Client: The target is a DUF1269 domain-containing protein from Micrococcales, possibly just one domain of it: MLGDVAFVVVELRSAYPGPPVLEPLLRQVEDGTLRVLDFLVVRRDAAEGHRITEVDGDDFSLAGLPLYAPGLISLDDVRHFLPWVPPGAVAAVILVEQRWDIRFIREVEDAGDRILATQAIPSAVANAALVATLGTSP

My starting design is a 69-residue minibinder: NERIELFKEVLGEIFDQYAEDVKSGKYTRREANTLFAFDFKEKMAERGYDAEEYTFAARLYFVLRLAQQ

Predicted starting complex, target first:
């Protein structure tokens, strides 16, 4: 079962993702709070076009950041986010699984203990409760 | 239940053609996955089911199964 899945769209300073994006991402993966499902780079042309650059394969594997599901980001997803990318700019489109428990579960099970249950509460439900509470404030 | 078994059947029916399209170079993995999910939704709609909520699962199925080949 997958945890919560999210898109992260990051404007890049160059045509290729560098340490400012990759290093924080790797830290989250190593901490077990995140798994990268897919990653691509999109350049928005000044007019209406765009160009996708694949980043799967050797570059990510060699950096220790393998993609779990390369190709999972659809072309429709890219078109959806394209208006957020400034004309002429380059962005990374990243699809992640948010899993606070990945490393924790692995280490507990490796030690011979057994996880009996996990259960997520959807963020919409949690936020509705917060709004109800804060709605009585100034 | 019957809906989930139908979803699995339809995913399996269309997988081979799109997988071959990637292998032959007709489509990239990303292009094929996009078309696969659209085709899945259309075929489910022909059977009377709105499969929009399963689009992500269909894309995940495709890319993970493709990687096993």
């Amino acid at each position: 079962m997958l945890g919560d899945v999210a898109f992260v769209v990051v404007e890049l300073r160059s045509a290729y993702p560098g340490p400012p994006v990759l290093e924080p991402l790797l830290r989250q993966v190593e901490d077990g709070t995140l798994r990268v499902l897919d990653f691509l780079v999109v350049r928005r042309d000044a007019a209406e076009g765009h160009r996708i650059t694949e980043v799967d394969g050797d570059d990510f594997s060699l950096a220790g950041l393998p993609l779990y599901a390369p190709g999972l980001i659809s072309l429709d997803d890219v078109r959806h986010f394209l208006p957020w990318v400034p004309p002429g700019a380059v962005a990374a489109v990243i699809l992640v699984e948010q899993r606070w428990d990945i490393r924790f579960i692995r280490e507990v099970e490796d030690a011979g203990d057994r996880i009996l249950a996990t259960q997520a509460i959807p963020s919409a439900v949690a936020n509705a409760a917060l709004v109800a509470t804060l709605g009585t404030s100034p | 239940n019957e809906r989930i078994e139908l979803f699995k059947e339809v995913l399996g029916e269309i997988f081979d053609q799109y997988a071959e399209d990637v292998k032959s170079g007709k489509y990239t993995r990303r292009e094929a996955n996009t078309l696969f999910a659209f085709d899945f939704k259309e075929k489910m709609a022909e059977r009377g089911y709105d499969a929009e909520e399963y689009t992500f699962a269909a894309r995940l199925y495709f890319v993970l199964r493709l990687a096993q080949q």

Where does it sit?

Consultant: The structures and binding effects I describe are all computed, not measured. The site centres on the target's Y68 to S74 loop and the helical L75 to D77 after it, with L2, V5, D38, L40 and E54 alongside.

On binder helix 2, R30 forms salt bridges with target D38 and E54, lies against L40, I73 and L75, and hydrogen-bonds to the I73 backbone. Binder R29 and N33 meet target G71, while E31 and T34 meet L75. On helix 3, F56, L60, V63 and L64 form a hydrophobic face, and R59 pairs with target D77.

Client: Tell me whether F56I/L64I leaves binding better or worse than in the starting design.

Consultant: Far worse, by prediction. Binder F56 rests on target L2, V5 and L72, and L64 on Y68 and A69, but the mutant has no reliable placement. Isoleucine branches close to the backbone and may fit these helical positions poorly, though either change could be responsible.

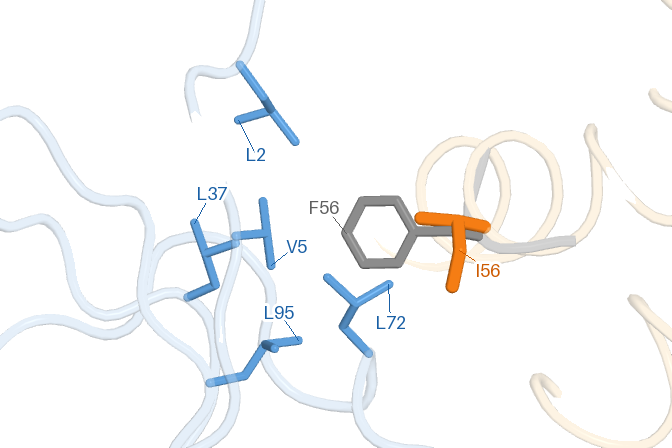
F56I near target L2, V5 and L72, with the old side chain gray, the new one orange and target residues blue. Here and below, any dashes link polar atoms that lie close in one sampled model; only those that persist from model to model count as bonds in the text.

Client: What's the verdict on R3I/F56L?

Consultant: Unfavourable, with weaker predicted binding. Binder position 3, in helix 1, has no lasting target contact either way. Leucine at 56 keeps target L72 but loses L2 and V5. That lost packing may matter, but R3I could also contribute indirectly.

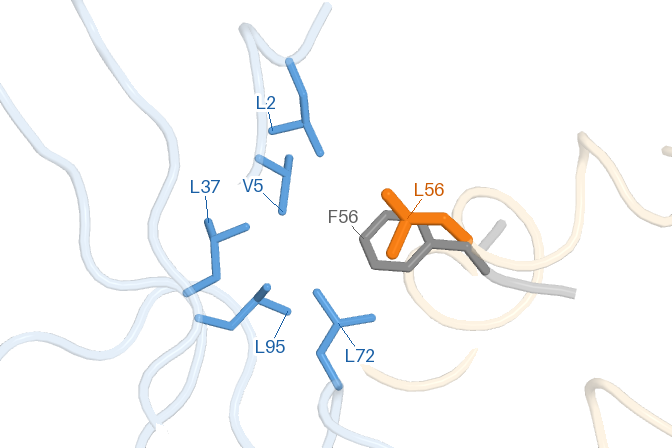
F56L beside target L2, V5, L72 and L95.

Client: Is V63E/L64E a poorer binder than the starting design?

Consultant: Yes, poorer in the model. Binder E63 still lies against target A69, G71 and L72, while E64 trades leucine's packing for a hydrogen bond to Y68. Binder R29 shifts from target G71 to the P70 backbone. Placing carboxylates against a largely nonpolar loop probably costs more in shed water than the new bonds repay.

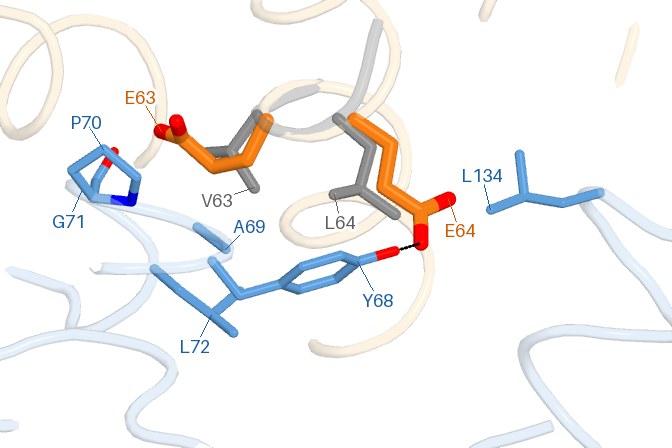
V63E/L64E along target Y68 to L72, with the old binder laid onto the new pose.

Client: Does F56R/V63N bring about stronger binding?

Consultant: No, predicted binding weakens greatly, and no convincing pose emerges. Both original side chains touch target L72. A charge and a polar amide are plausibly poor substitutes on that greasy surface.

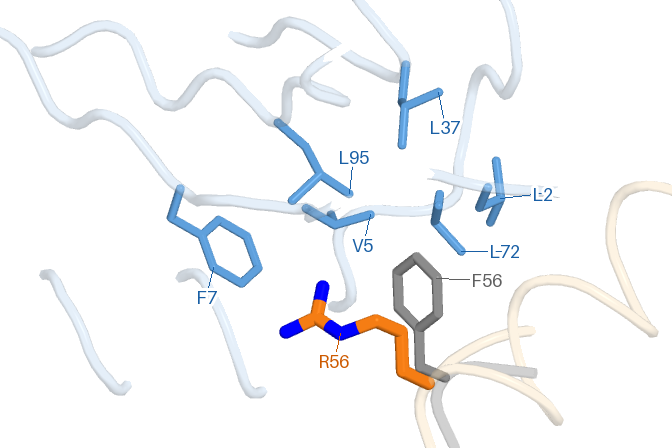
F56R among target L2, V5, L37, L72 and L95.

Client: Is R30K/E31D expected to increase affinity?

Consultant: No; a large decrease is expected, and the binder's position becomes uncertain. Both charges survive, but lysine lacks the broad guanidinium group that lets binder R30 engage target D38, E54 and the I73 backbone together. That is my suspicion, although shortening binder E31 beside target L75 may add to it.

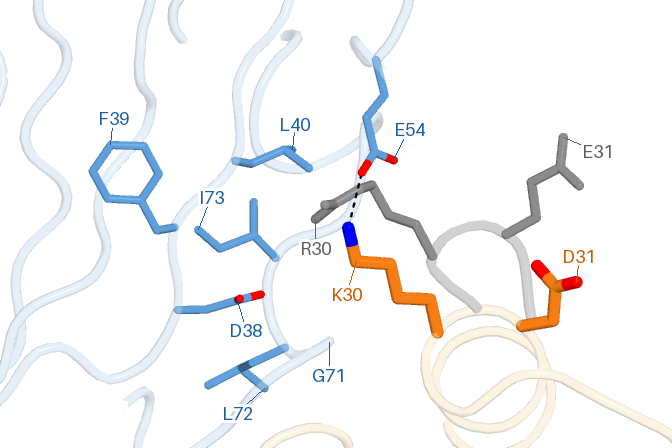
R30K/E31D with target D38, L40, E54 and I73.

Client: If F38N/T55N were made, would it lose grip on the target?

Consultant: No, its predicted grip would tighten. Binder F38, in helix 2, has no stable target contact, whereas N38 just reaches target D76. Position 55, in helix 3, stays out of contact, and binder R30 adds packing against target G71. An amide probably suits an acidic neighbour better than a phenyl ring does, but these small differences cannot apportion the gain. Both changes enter the working design.

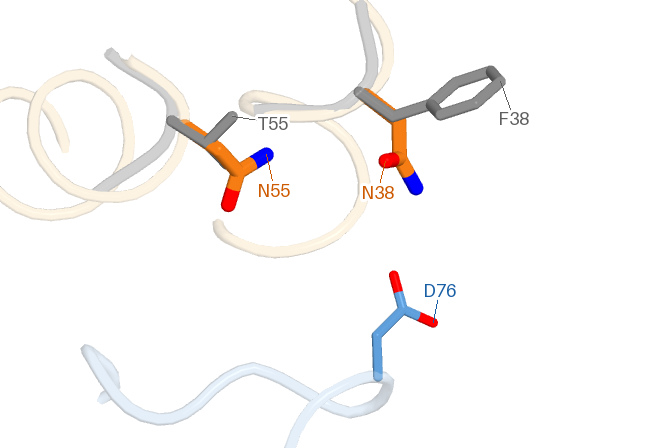
F38N/T55N with target D76.

Client: Tell me whether R30I/L60I binds better or worse than that working design.

Consultant: Much worse, the prediction says, with no dependable pose. Isoleucine cannot make binder R30's salt bridges to target D38 and E54, which seems the likelier problem. L60I also reshapes a side chain resting on target L72.

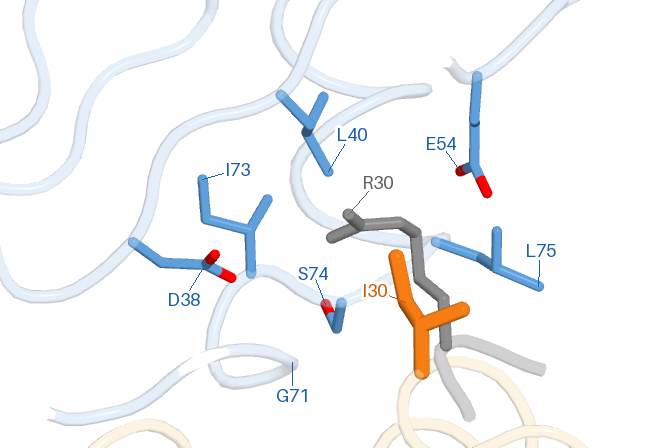
R30I near target D38, L40, E54 and L75.

Client: What's the verdict on R29Q/V63A?

Consultant: Strongly unfavourable for modelled binding. Binder R29 leans on target G71, but glutamine only grazes P70. Alanine at 63 keeps target A69 and loses G71 and L72. Both changes shrink a side chain, so thinner coverage of the loop may explain the drop.

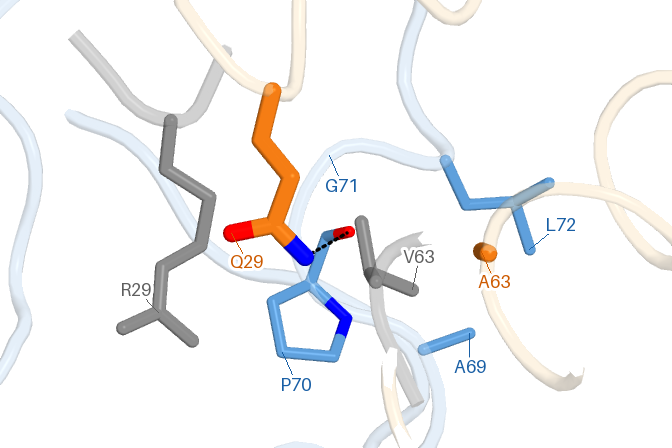
R29Q/V63A along target A69, P70, G71 and L72.

Client: Is R30K/R59E a poorer binder than the working design?

Consultant: Yes, it is predicted to be far poorer, and it finds no trustworthy placement. Binder R59 hydrogen-bonds to the target's L72 backbone, lies against S74 and forms a salt bridge with D77. Glutamate would probably repel D77, while lysine again replaces the arginine serving target D38 and E54.

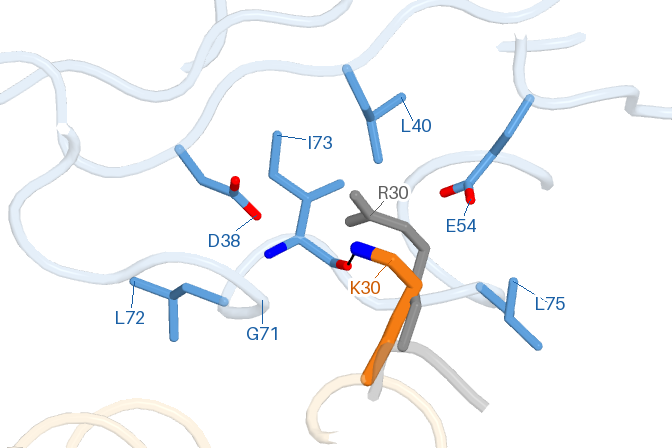
R30K facing target D38, L40 and E54.

Client: Does I4E/N33T bring about stronger binding?

Consultant: Yes, stronger binding is predicted. Binder position 4 stays away from the target. At 33, asparagine's hydrogen bond to the target G71 backbone gives way to threonine packing on that residue. Binder F56 gains target L95, while R30 and V63 lose G71. The fit may simply settle better, but these mixed shifts offer no clear explanation. The working design takes both changes.

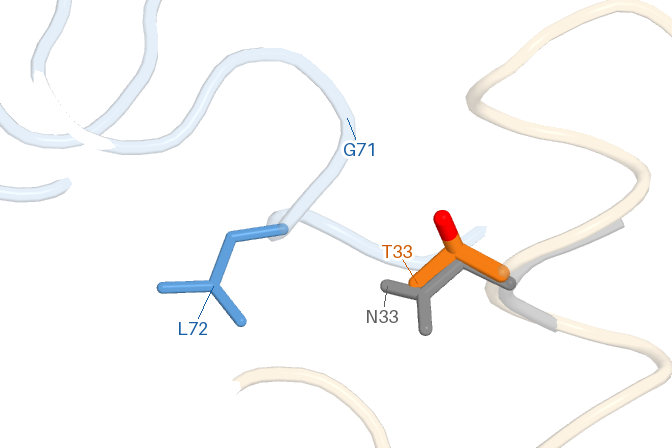
N33T next to target G71 and L72.

Client: Is K41V/L64K expected to increase affinity?

Consultant: Yes, an increase is expected. Binder position 41, in helix 2, has no persistent target contact before or after. K64 keeps leucine's packing against target Y68 and adds a hydrogen bond to its backbone. Binder V63 regains target G71 as R29 and T33 lose it. Lysine plausibly fits because its carbon chain can cover the ring while its amine reaches a carbonyl, though K41V may share the credit. Both are carried forward.

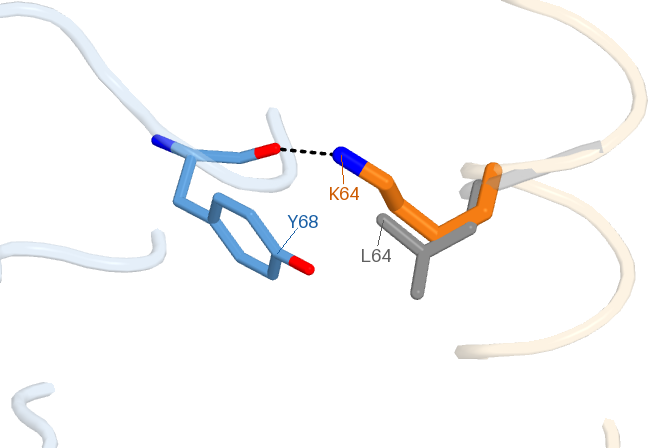
L64K beside target Y68.

Client: If N1S/D21Q were made, would it lose grip?

Consultant: No, its modelled grip stays about the same. Neither the binder's first residue nor position 21 in helix 1 engages the target, before or after. The working design stays as it is.

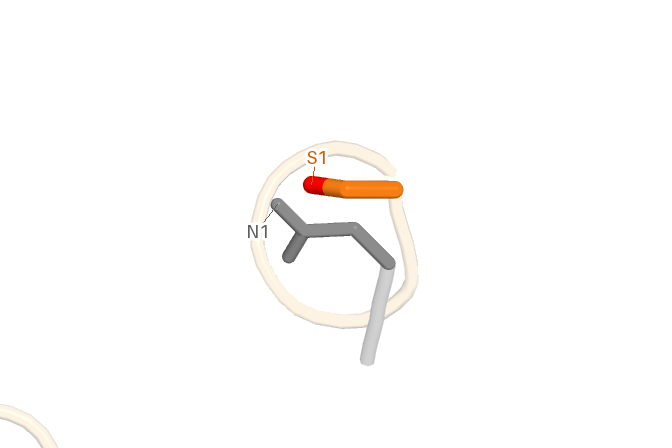
N1S, with no target residue close enough to draw.

Client: Tell me whether R30H/E31D leaves binding better or worse.

Consultant: Worse, as computed. Binder H30 hydrogen-bonds to target D38 and E54, but the salt bridges and the I73 backbone bond disappear. Position 31 brushes target L75 either way. Binder T28, R29 and T33 pick up contacts, while T34 loses its packing on target L75. A shorter, mostly neutral histidine seems only a partial stand-in for arginine.

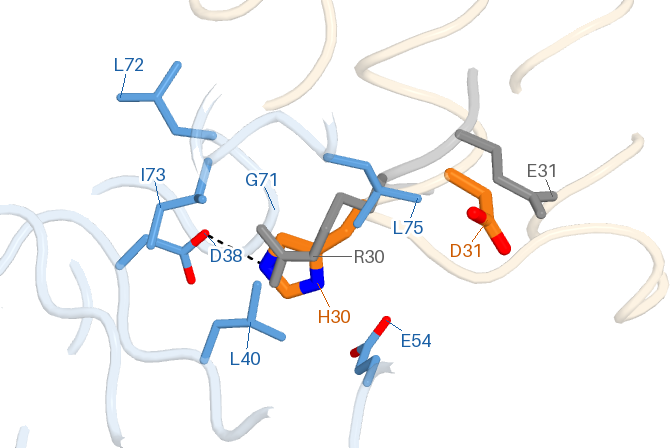
R30H/E31D near target D38, L40, E54 and L75.

Client: What's the verdict on R59D/L60K?

Consultant: Unfavourable, with much weaker predicted binding. Binder D59 puts a negative charge near target D77, where arginine supplies a salt bridge. L60 lies against target L2 and L72, but lysine scarcely reaches L72. The pose shifts, and binder K64 loses target Y68. Repulsion and lost hydrophobic packing probably both contribute.

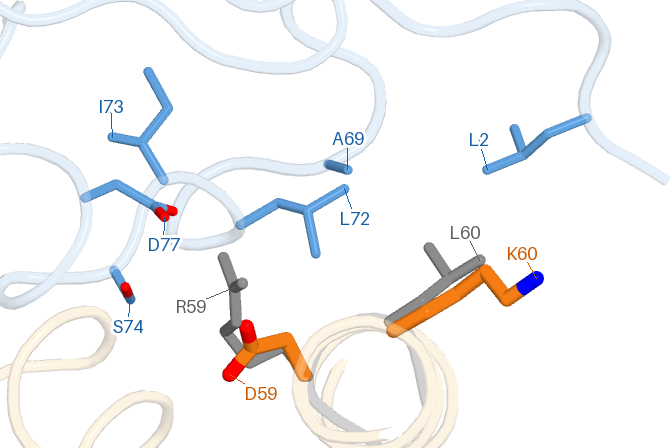
R59D/L60K with target L2, L72, S74 and D77.

Client: Is R30V/E31Q a poorer binder?

Consultant: Yes, far poorer by prediction. Binder V30 touches target E54, S74 and L75 and hydrogen-bonds to E54 through its own backbone, but the salt bridges are gone. Q31, like glutamate, only skims target L75. Binder T33 regains target G71, apparently too little to offset the missing arginine.

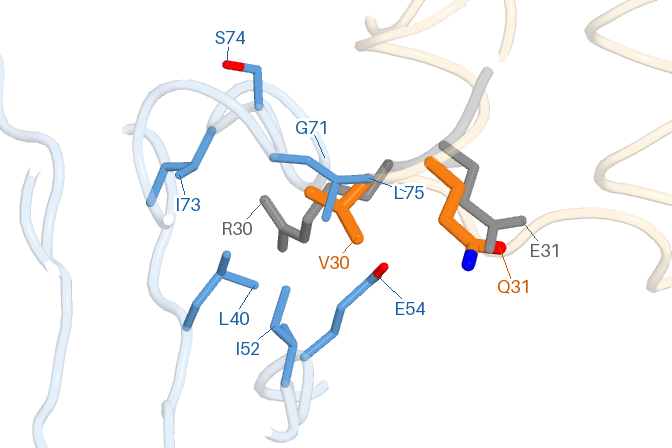
R30V/E31Q near target L40, E54, S74 and L75.

Client: Does E52A/F56L bring about stronger binding?

Consultant: No; predicted binding roughly matches the working design, so neither change is kept. Binder position 52 lies in a loop without lasting target contact. Leucine at 56 holds target L72 but gives up L95, and binder R30 regains G71. R3I/F56L fares worse, but both the partner change and the background differ. The aromatic ring is evidently dispensable in at least this setting.

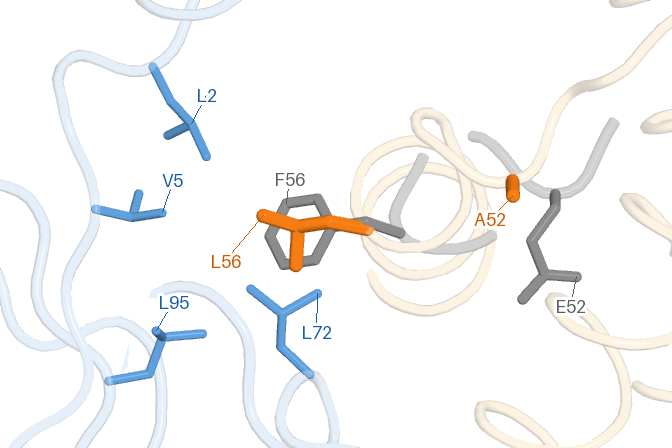
E52A/F56L with target L2, V5, L72 and L95.

Client: Is L11I/Q17K expected to increase affinity?

Consultant: No; essentially no change is expected. Both positions are in binder helix 1, and neither old nor new side chains hold on to the target. The working design is unchanged.

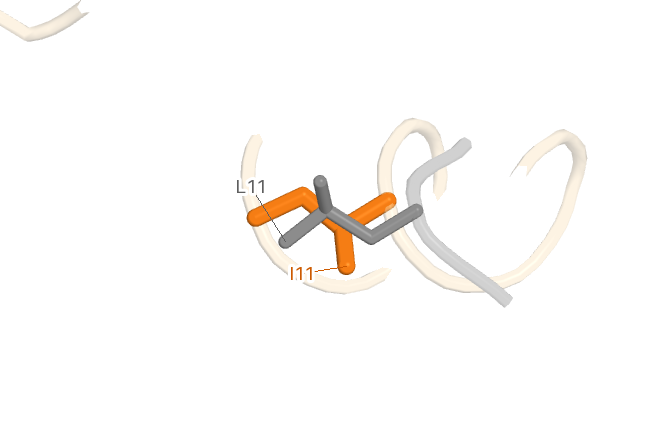
L11I, with no target residue within drawing range.

Client: If R30S/R59L were made, would it lose grip?

Consultant: Yes, its predicted grip would loosen sharply, leaving no credible pose. Serine is short and uncharged, and leucine is nonpolar, so neither can replace the arginines' salt bridges to target D38, E54 and D77 or readily reproduce their bonds to the loop backbone.

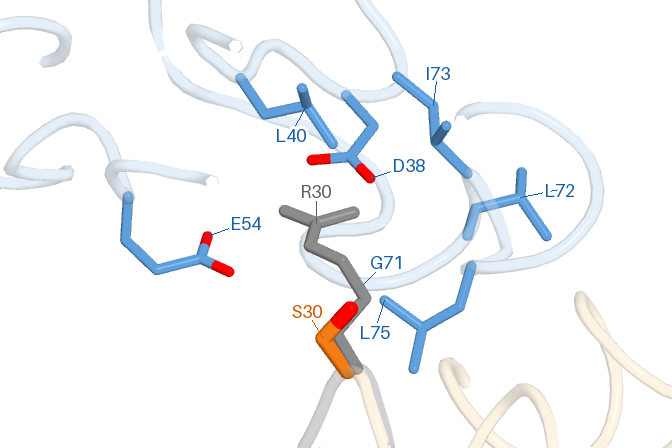
R30S near target D38, L40 and E54, with the variant laid onto the earlier design's pose.

Client: Which design comes out best overall?

Consultant: The one carrying I4E/N33T/F38N/K41V/T55N/L64K. It is predicted to bind far better than the start, with a confidently modelled interface in which binder N38 hydrogen-bonds to target D76. Its sequence is: NEREELFKEVLGEIFDQYAEDVKSGKYTRREATTLFANDFVEKMAERGYDAEEYNFAARLYFVKRLAQQ

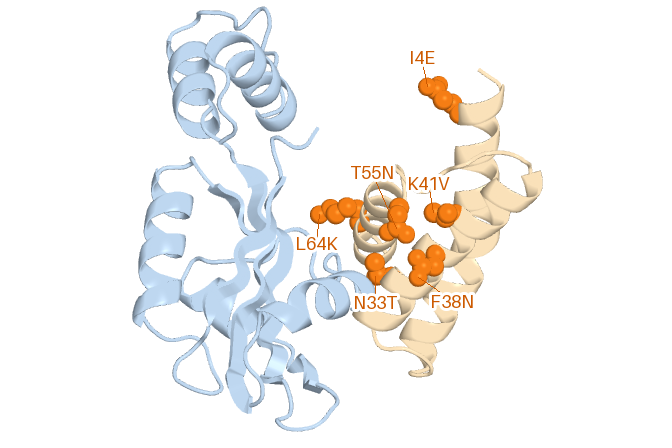
The whole final complex, with the target pale blue, the binder pale orange and side chains that differ from the start as orange spheres.

Client: So what does this target want from a binder?

Consultant: The predictions favor hydrophobic packing along the target's Y68 to L75 stretch, flanked by arginines that meet its acidic residues. Binder R30 serves target D38, E54 and the I73 backbone, and R59 serves D77 and the L72 backbone. Every mutant replacing either is predicted to bind worse, even with lysine at 30, although each carries a second change.

In between, they favor phenylalanine at binder 56, with leucine sometimes tolerated, plus L60 and V63, together covering target L2, A69, G71, L72 and L95. Binder T34 holds target S74 and L75 throughout most of the series. At the edges, the favored design offers asparagine at 38 to target D76 and lysine at 64 to Y68, neither tested alone.

The predictions argue against acids at binder 59 or at 63 and 64 together, charges at 56 or 60, and trimming the side chains that cover the target loop.